Client: A tryptophan sits in a strand of the site my nanobody faces, on a DUF2442 domain-containing protein from Rhodobacterales.

The target sequence: MNDQDPEIIYSKRTGSYLVDNERVEVLIYKSDTDPQWILEVVNRNGTSIVWDDAFINDDMAWRVFQDTVENEGIRAFLDEDDPRMTVH

The starting nanobody: QVQLVESGGGLAKPGGSLRLSCVATGTEGRPRVMGWYRQAPGKDRELVAEINIVGVTKYADSVKGRFTISRDDAKNAVYLQMSDLKSEDTAVYYCNIRVPDSPGPMSRLENYWGQGTRVTVSS

Folding the sequences together gives this model.
Amino acid sequence: MNDQDPEIIYSKRTGSYLVDNERVEVLIYKSDTDPQWILEVVNRNGTSIVWDDAFINDDMAWRVFQDTVENEGIRAFLDEDDPRMTVH
Amino acid sequence: QVQLVESGGGLAKPGGSLRLSCVATGTEGRPRVMGWYRQAPGKDRELVAEINIVGVTKYADSVKGRFTISRDDAKNAVYLQMSDLKSEDTAVYYCNIRVPDSPGPMSRLENYWGQGTRVTVSS
């Protein structure tokens, strides 16, 4: 069965990025048997943030990441118990 | 309330086989990753095998060629077929799933762990 198992393909945009001076890991990937791309962001604590929808190409996934950063900054990727999620 | 029900552990002789099963209920969406970890006495918990939402598998080097992981999304289940068992495979095996914590378009993955099922391989 291993010769039929899908292989993972990563976008060239996969990597480590700074958002508001805090590092996140951006994973943009697909199966070699499926044309749709998955966007996943891993924060500094190892929590994965995932999107419900897949994307038709890796540039669209990347643009969603960029839009998220532009609109919400690092707060989009914090754990729910992070003090920065609390409004004073 | 996510619940994991593990089964299939027990005693085996060297060279024998066991099949572990883990069924998840109460999840908000499809688990993104399902897998098995193990912990032998005096050792850290280690990854044995995992399978992601696109069907890509990862195995510890010590089990490659002997263990096979699979998932059944209709049953929300993950399986570990263990063959050619060795004494060093003796451990408590834990099911692990990583699943969205909310039904929104963007969510955080939460880890859930089973209670563990003991596998003992001895002559």
């Amino acid at each position: 069965m291993n010769d039929q198992d899908p292989e993972i393909i990563y976008s060239k945009r996969t990597g480590s990025y700074l958002v508001d001076n805090e590092r996140v890991e951006v994973l943009i990937y697909k199966s070699d048997t499926d044309p749709q791309w998955i966007l996943e962001v891993v924060n500094r604590n190892g929590t994965s943030i995932v999107w419900d929808d897949a994307f038709i190409n890796d540039d669209m996934a990347w643009r969603v990441f960029q839009d998220t950063v532009e609109n919400e900054g690092i707060r989009a990727f914090l754990d729910e118990d992070d003090p920065r999620m609390t409004v004073h | 309330q996510v619940q994991l029900v593990e089964s299939g552990g027990g005693l085996a002789k060297p060279g024998g086989s066991l099949r572990l099963s883990c069924v998840a209920t109460g999840t908000e969406g499809r688990p993104r990753v399902m897998g098995w970890y193990r912990q032998a006495p005096g050792k850290d918990r280690e990854l044995v095998a995992e399978i992601n939402i696109v069907g890509v598998t990862k195995y510890a080097d010590s089990v490659k060629g002997r263990f096979t992981i699979s998932r059944d999304d209709a049953k929300n289940a993950v399986y570990l077929q263990m063959s050619d068992l060795k004494s060093e495979d003796t451990a408590v095996y834990y099911c692990n799933i990583r699943v969205p914590d909310s039904p929104g378009p963007m969510s955080r993955l939460e880890n859930y762990w089973g209670q563990g099922t003991r596998v003992t391989v001895s002559s």

Consultant: That is the target's Trp51, numbering each chain sequentially rather than by an antibody scheme. The binder's CDR3 runs along its strand, Ser48 to Trp51, while CDR2 meets Pro6, Ile8 and Ser31. Every structure and binding outcome here is computed, not measured.

Client: What do the binder swaps Val56→Asn and Met106→Tyr do to the strength of the complex?

Consultant: They are predicted to weaken it greatly. Val56 in CDR2 rests on the target's Pro6 and Ile8, and Met106 in CDR3 on Ile49, Trp51 and Ala76. The mutant has no reliable docked structure. Polarity at one greasy patch or bulk at the other could be responsible.

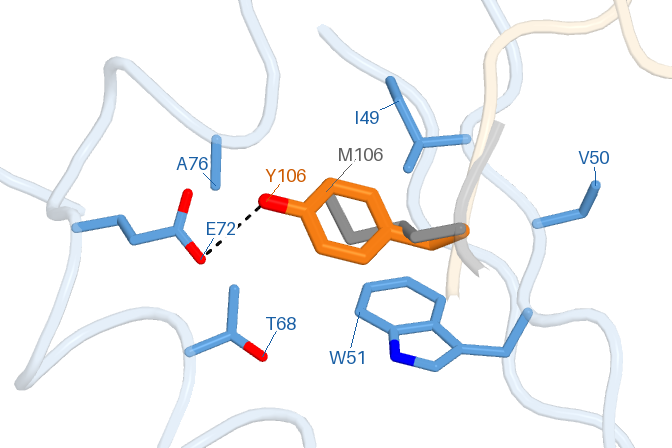
Met106→Tyr near target Ile49, Trp51 and Ala76, with the old side chain gray, the new one orange and target residues blue. Only one of the repeated predictions is pictured each time, with dashes for its possible hydrogen bonds; the text counts only contacts that most of the models share.

Client: Should I expect Ser107→Phe with Leu109→Gln to leave binding intact?

Consultant: Expect a change, much for the worse. These CDR3 residues form backbone hydrogen bonds with the target's Val50 and Ser48 respectively, and Leu109 also lies against both. The mutant cannot be placed confidently, and neither swap can be singled out.

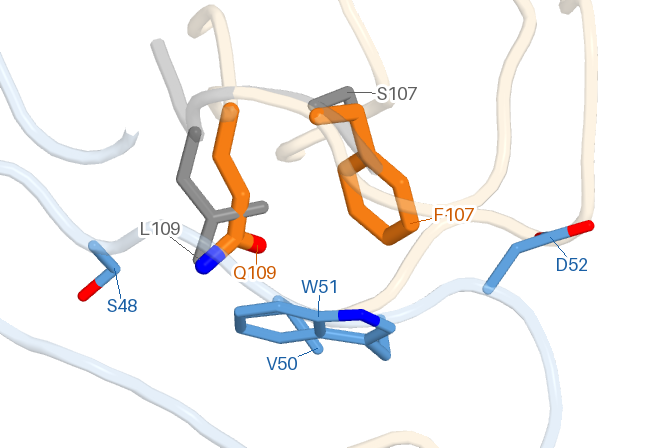
Ser107→Phe and Leu109→Gln beside target Ser48 and Val50.

Client: Does Met106→Val alone enhance binding?

Consultant: No, predicted binding is about the same. The shorter valine keeps the target's Trp51 but loses Ile49 and Ala76, while the binder's Arg108 picks up Ile49. A smaller hydrophobic residue apparently suffices. We stay with methionine.

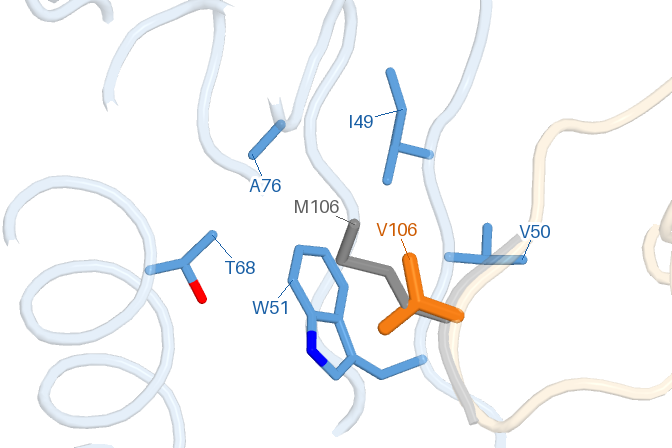
Met106→Val beside target Ile49, Trp51 and Ala76.

Client: Is binding gained or reduced with Pro100→Gln?

Consultant: Sharply reduced, in the prediction. Pro100 only grazes the target's Val50, yet the mutant finds no dependable pose. So slight a contact hardly explains that; proline's rigid ring may hold CDR3 in shape.

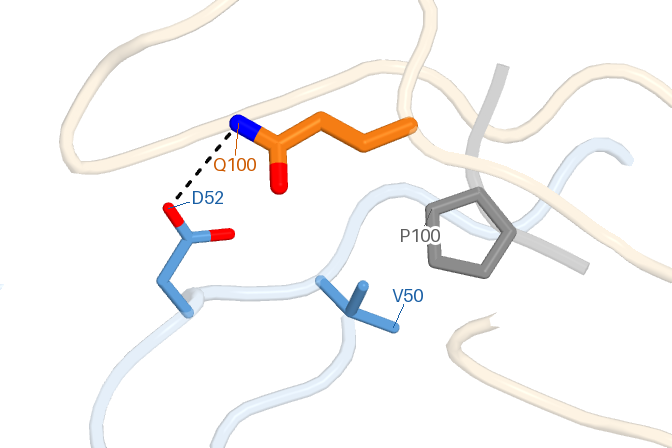
Pro100→Gln near target Val50 and Asp52.

Client: Briefly, how do Pro105→Arg and Leu109→Tyr change binding?

Consultant: They erode predicted binding severely. Pro105 in CDR3 bonds backbone to backbone with the target's Asp52, and Leu109 covers Ser48 and Val50. With both replaced, the docking becomes uncertain, and this pair alone cannot say which matters.

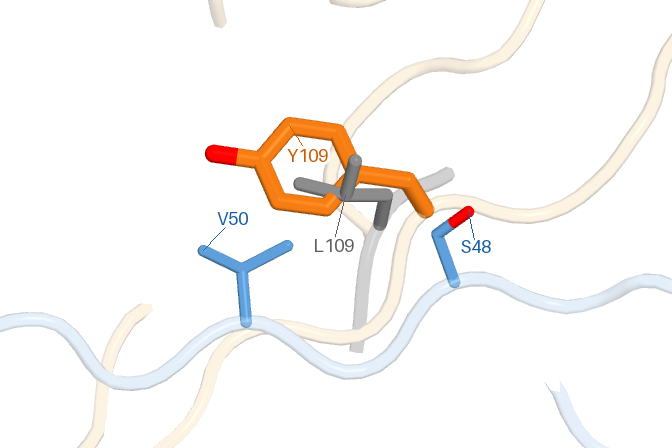
Leu109→Tyr beside target Ser48 and Val50.

Client: What do Pro105→Tyr and Arg108→Thr do to the complex?

Consultant: They greatly weaken the modelled complex, leaving no trustworthy pose. Arg108 in CDR3 lies against the target's Thr47 and Glu80 and hydrogen-bonds to the backbone of Ala76 and Leu78. Threonine is probably too short for that, though the tyrosine may contribute.

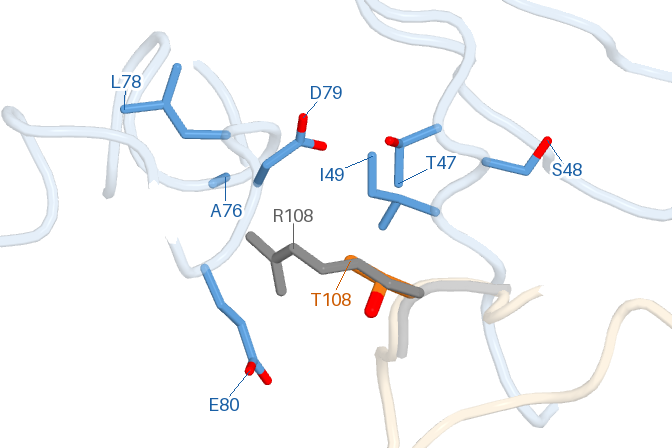
Arg108→Thr near target Thr47, Ala76, Leu78 and Glu80.

Client: Would Ile53→Arg with Ser107→Ala leave binding intact, or change it?

Consultant: Change it, with a steep predicted fall. Ile53 in CDR2 brushes the target's Ile38, and Ser107 pairs with Val50. No reliable placement emerges. A new charge near a hydrophobic residue or the missing serine hydroxyl might be the cause.

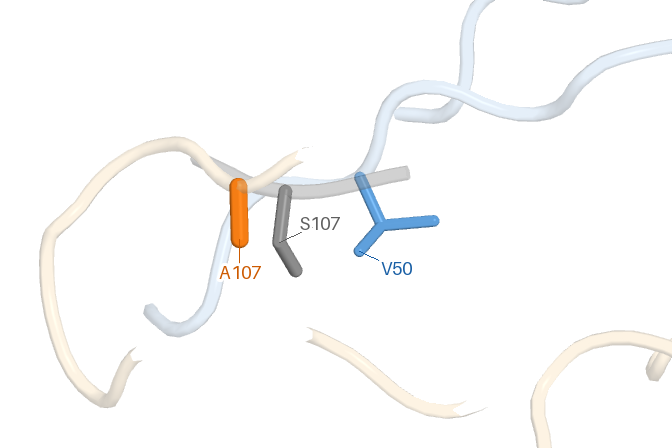
Ser107→Ala beside target Val50.

Client: Does the mutant with Glu28→Phe and Pro105→Ser enhance binding?

Consultant: No, it reduces predicted binding. Position 28 in CDR1 has no lasting target contact either way, and Ser105 keeps the backbone bond to Asp52. Elsewhere, the binder's Pro100 settles onto Val50, but Val56 loses Ile8 and Met106 loses Ala76. That lost packing may be the cost, whichever swap causes it.

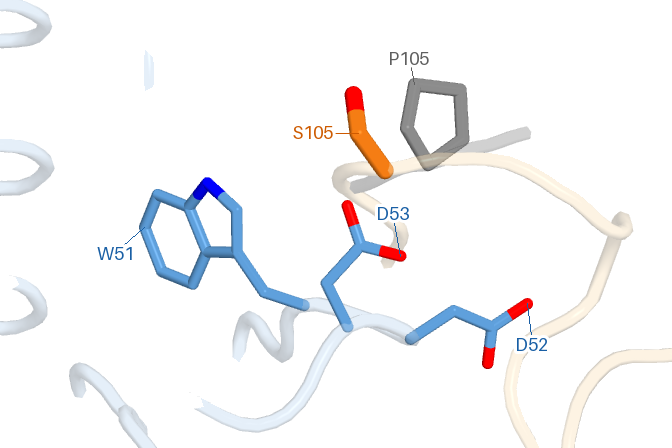
Pro105→Ser beside target Trp51 and Asp52.

Client: Is binding gained or reduced with Pro105→Arg alone?

Consultant: Neither; the prediction is essentially unchanged, so proline stays. Arginine retains the bond to the target's Asp52, which needs only the backbone. This suggests that Leu109→Tyr, alone or in combination, drove the earlier pair's loss.

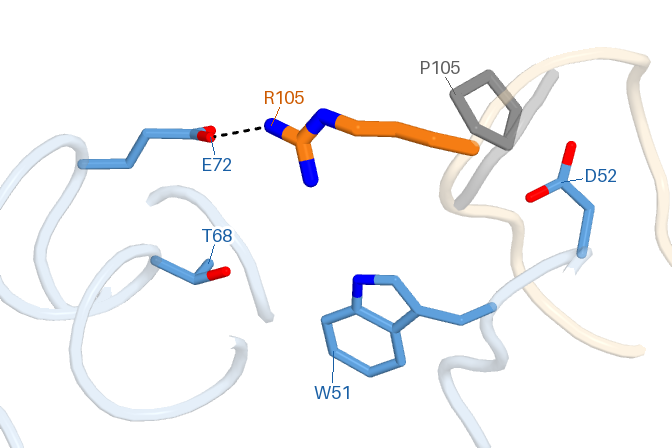
Pro105→Arg near target Trp51, Asp52 and Glu72.

Client: How does Ser107→Ile change binding?

Consultant: It erodes computed binding badly. Serine's backbone pairs with the target's Val50, whereas the isoleucine mutant has no convincing pose. Isoleucine has the same backbone groups, so I infer that the side chain matters too, perhaps through its size or hydroxyl.

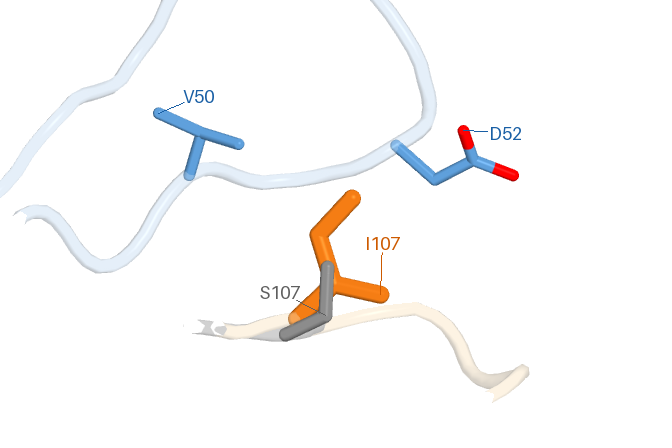
Ser107→Ile near target Val50 and Asp52.

Client: What do Gly104→Ser and Leu109→Pro do to the complex?

Consultant: They are predicted to weaken it drastically, and the pose is unresolved. Gly104 in CDR3 just skims the target's Asp52. Proline lacks the backbone NH that Leu109 may use in pairing with Ser48, though losing glycine's flexibility could also hurt.

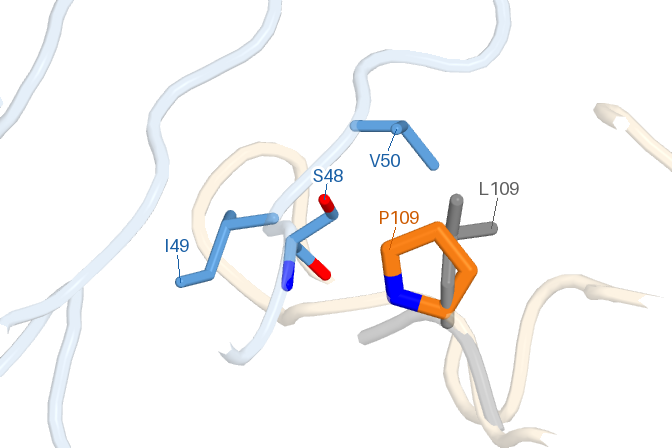
Leu109→Pro, with the mutant laid onto the earlier design's pose, beside target Ser48, Ile49 and Val50.

Client: Should I expect Pro105→Ala with Ser107→Arg to preserve binding?

Consultant: No, expect it to become far worse. The original residues pair with the backbone of the target's Asp52 and Val50; the mutant docks without confidence. Since position 105 accepts arginine and 107 rejects isoleucine, I suspect Ser107→Arg, without proof.

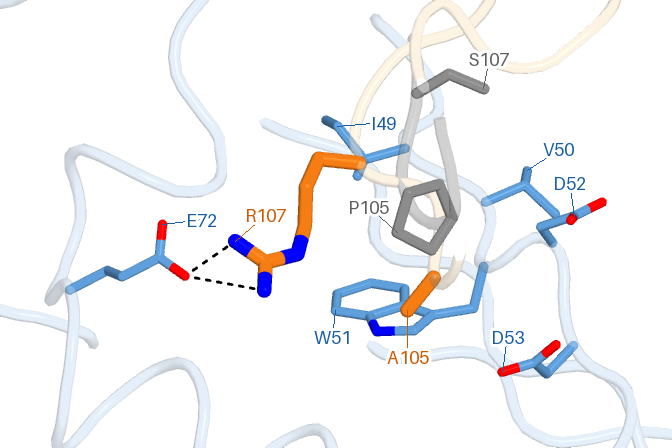
Ser107→Arg and Pro105→Ala near target Val50, Trp51 and Asp52.

Client: Does Arg32→Lys enhance binding?

Consultant: No, it reduces predicted binding heavily. Arg32 in CDR1 leans on the target's Val50 and hydrogen-bonds to the Trp51 backbone. Lysine gives no settled pose despite keeping the charge, so arginine's broad, flat end may be what counts.

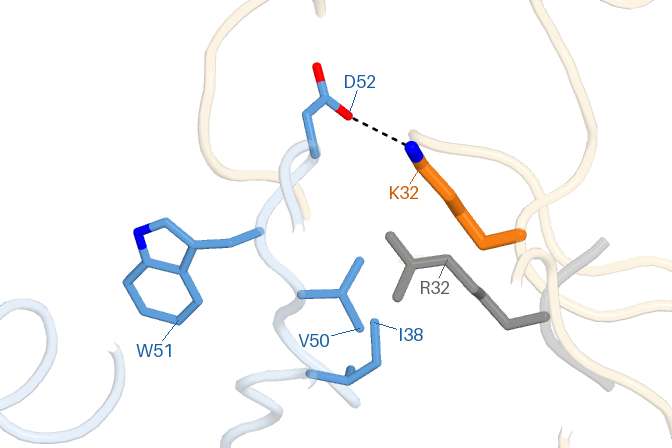
Arg32→Lys near target Val50 and Trp51.

Client: Is binding gained or reduced with Arg32→Tyr?

Consultant: Gained, according to the prediction. Tyrosine keeps the contact with the target's Val50 and the bond to the Trp51 backbone, and adds packing on Ile38. A flat aromatic ring plausibly suits these hydrophobic strand residues, and positive charge appears unnecessary. This becomes the best design so far, and we build on it.

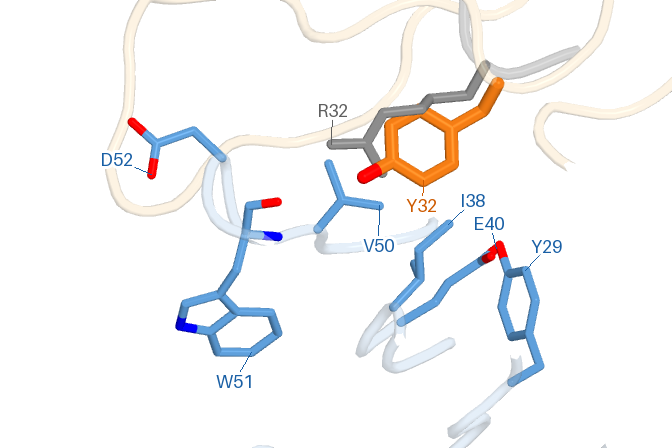
Arg32→Tyr beside target Ile38, Val50 and Trp51.

Client: How does Pro100→Glu change binding?

Consultant: It erodes predicted binding greatly against the best design so far. Where proline grazes the target's Val50, glutamate puts a negative charge near Asp52. CDR2 shifts too: Val54 gives up Tyr29 and Ser31 to Val56 and meets Ile38. Repulsion may contribute, but neutral glutamine also fares badly, pointing to the loss of proline itself.

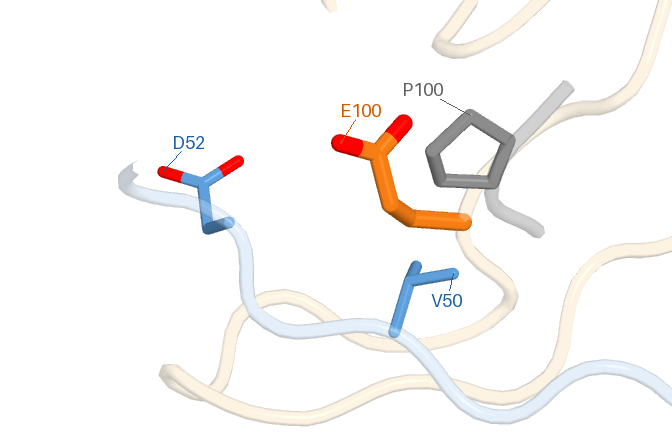
Pro100→Glu near target Val50 and Asp52.

Client: What do Val54→Leu and Val99→Ala do to the complex?

Consultant: They strengthen it in the prediction. In the best design so far, Val54 in CDR2 touches the target's Ile8, Tyr29, Lys30 and Ser31, and leucine touches the same set. Position 99 in CDR3 has no persistent contact before or after. The binder's Val56 gains Pro6, and Thr57 gains hydrogen bonds to Asn2. CDR2 may be seated better, though neither swap alone earns the credit. Both carry forward with Tyr32.

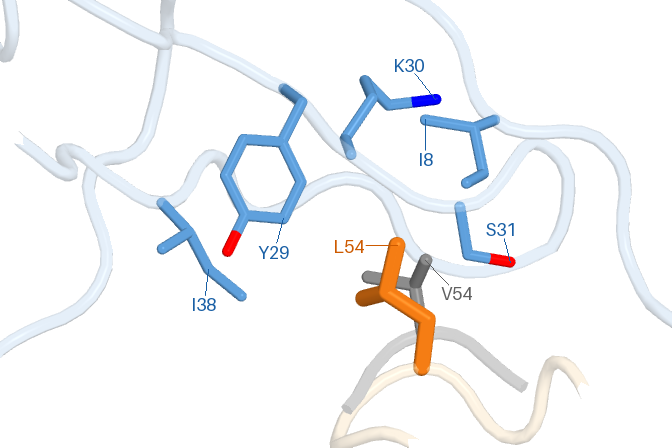
Val54→Leu beside target Ile8, Tyr29, Lys30 and Ser31.

Client: Should I expect Ser107→Asn to leave binding intact?

Consultant: Expect a large change for the worse. Asparagine keeps the backbone bond to the target's Val50, and the binder's Arg108 gains one to the Ala76 backbone. However, Leu54 trades Ile8 for Ile38, and Thr57 loses Asn2. Even a modestly larger polar residue may nudge the binder out of position.

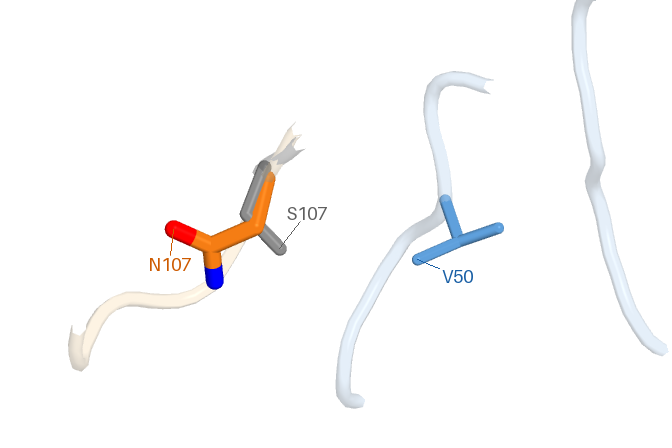
Ser107→Asn beside target Val50.

Client: Does the mutant with Tyr32→Glu and Gly104→Leu enhance binding?

Consultant: No, predicted binding drops steeply, with no credible pose. Glutamate replaces the ring lying on the target's Ile38 and Val50 with a charge, while leucine adds bulk where glycine skims Asp52. Either could be responsible.

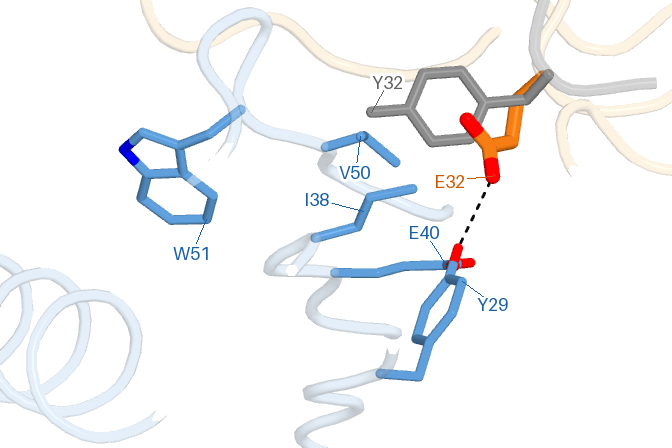
Tyr32→Glu near target Ile38, Glu40 and Val50.

Client: Which design comes out best overall?

Consultant: The one carrying Arg32→Tyr, Val54→Leu and Val99→Ala. Its interface is confidently modelled, and its predicted binding is far better than the start's.

Its sequence: QVQLVESGGGLAKPGGSLRLSCVATGTEGRPYVMGWYRQAPGKDRELVAEINILGVTKYADSVKGRFTISRDDAKNAVYLQMSDLKSEDTAVYYCNIRAPDSPGPMSRLENYWGQGTRVTVSS

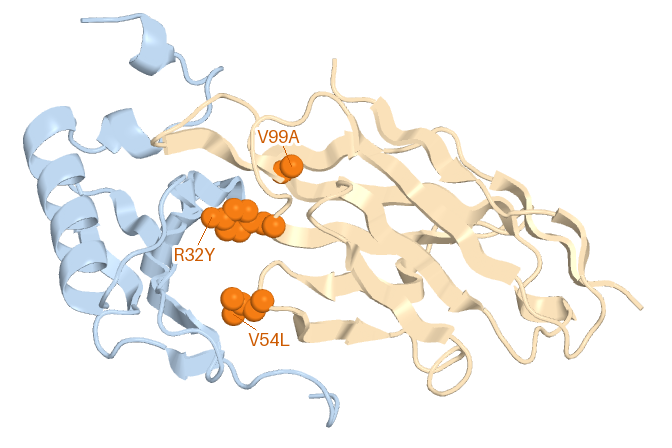
The whole final complex, with the target pale blue, the binder pale orange and side chains that differ from the start as orange spheres.

Client: So what does this target want from a binder?

Consultant: The predictions favor a CDR3 whose backbone pairs with the target's Asp52, Val50 and Ser48 through binder positions 105, 107 and 109. Position 105 tolerates arginine, but 107 prefers serine to everything tried. Position 106 takes methionine or valine against Trp51. Leu109 and Arg108, which reaches Thr47 and Leu78, look worth keeping, although they are only changed in pairs.

Around that strand, the predictions favor tyrosine at binder position 32 over the target's Ile38 and Val50; its bond to Trp51 is absent from the final model. They also favor hydrophobic residues at 54 and 56 around Ile8, with Thr57 hydrogen-bonding to Asn2 and Asp5. They argue against larger residues at 107, lysine at 32 and replacing Pro100, including with an acid near the target's Asp52.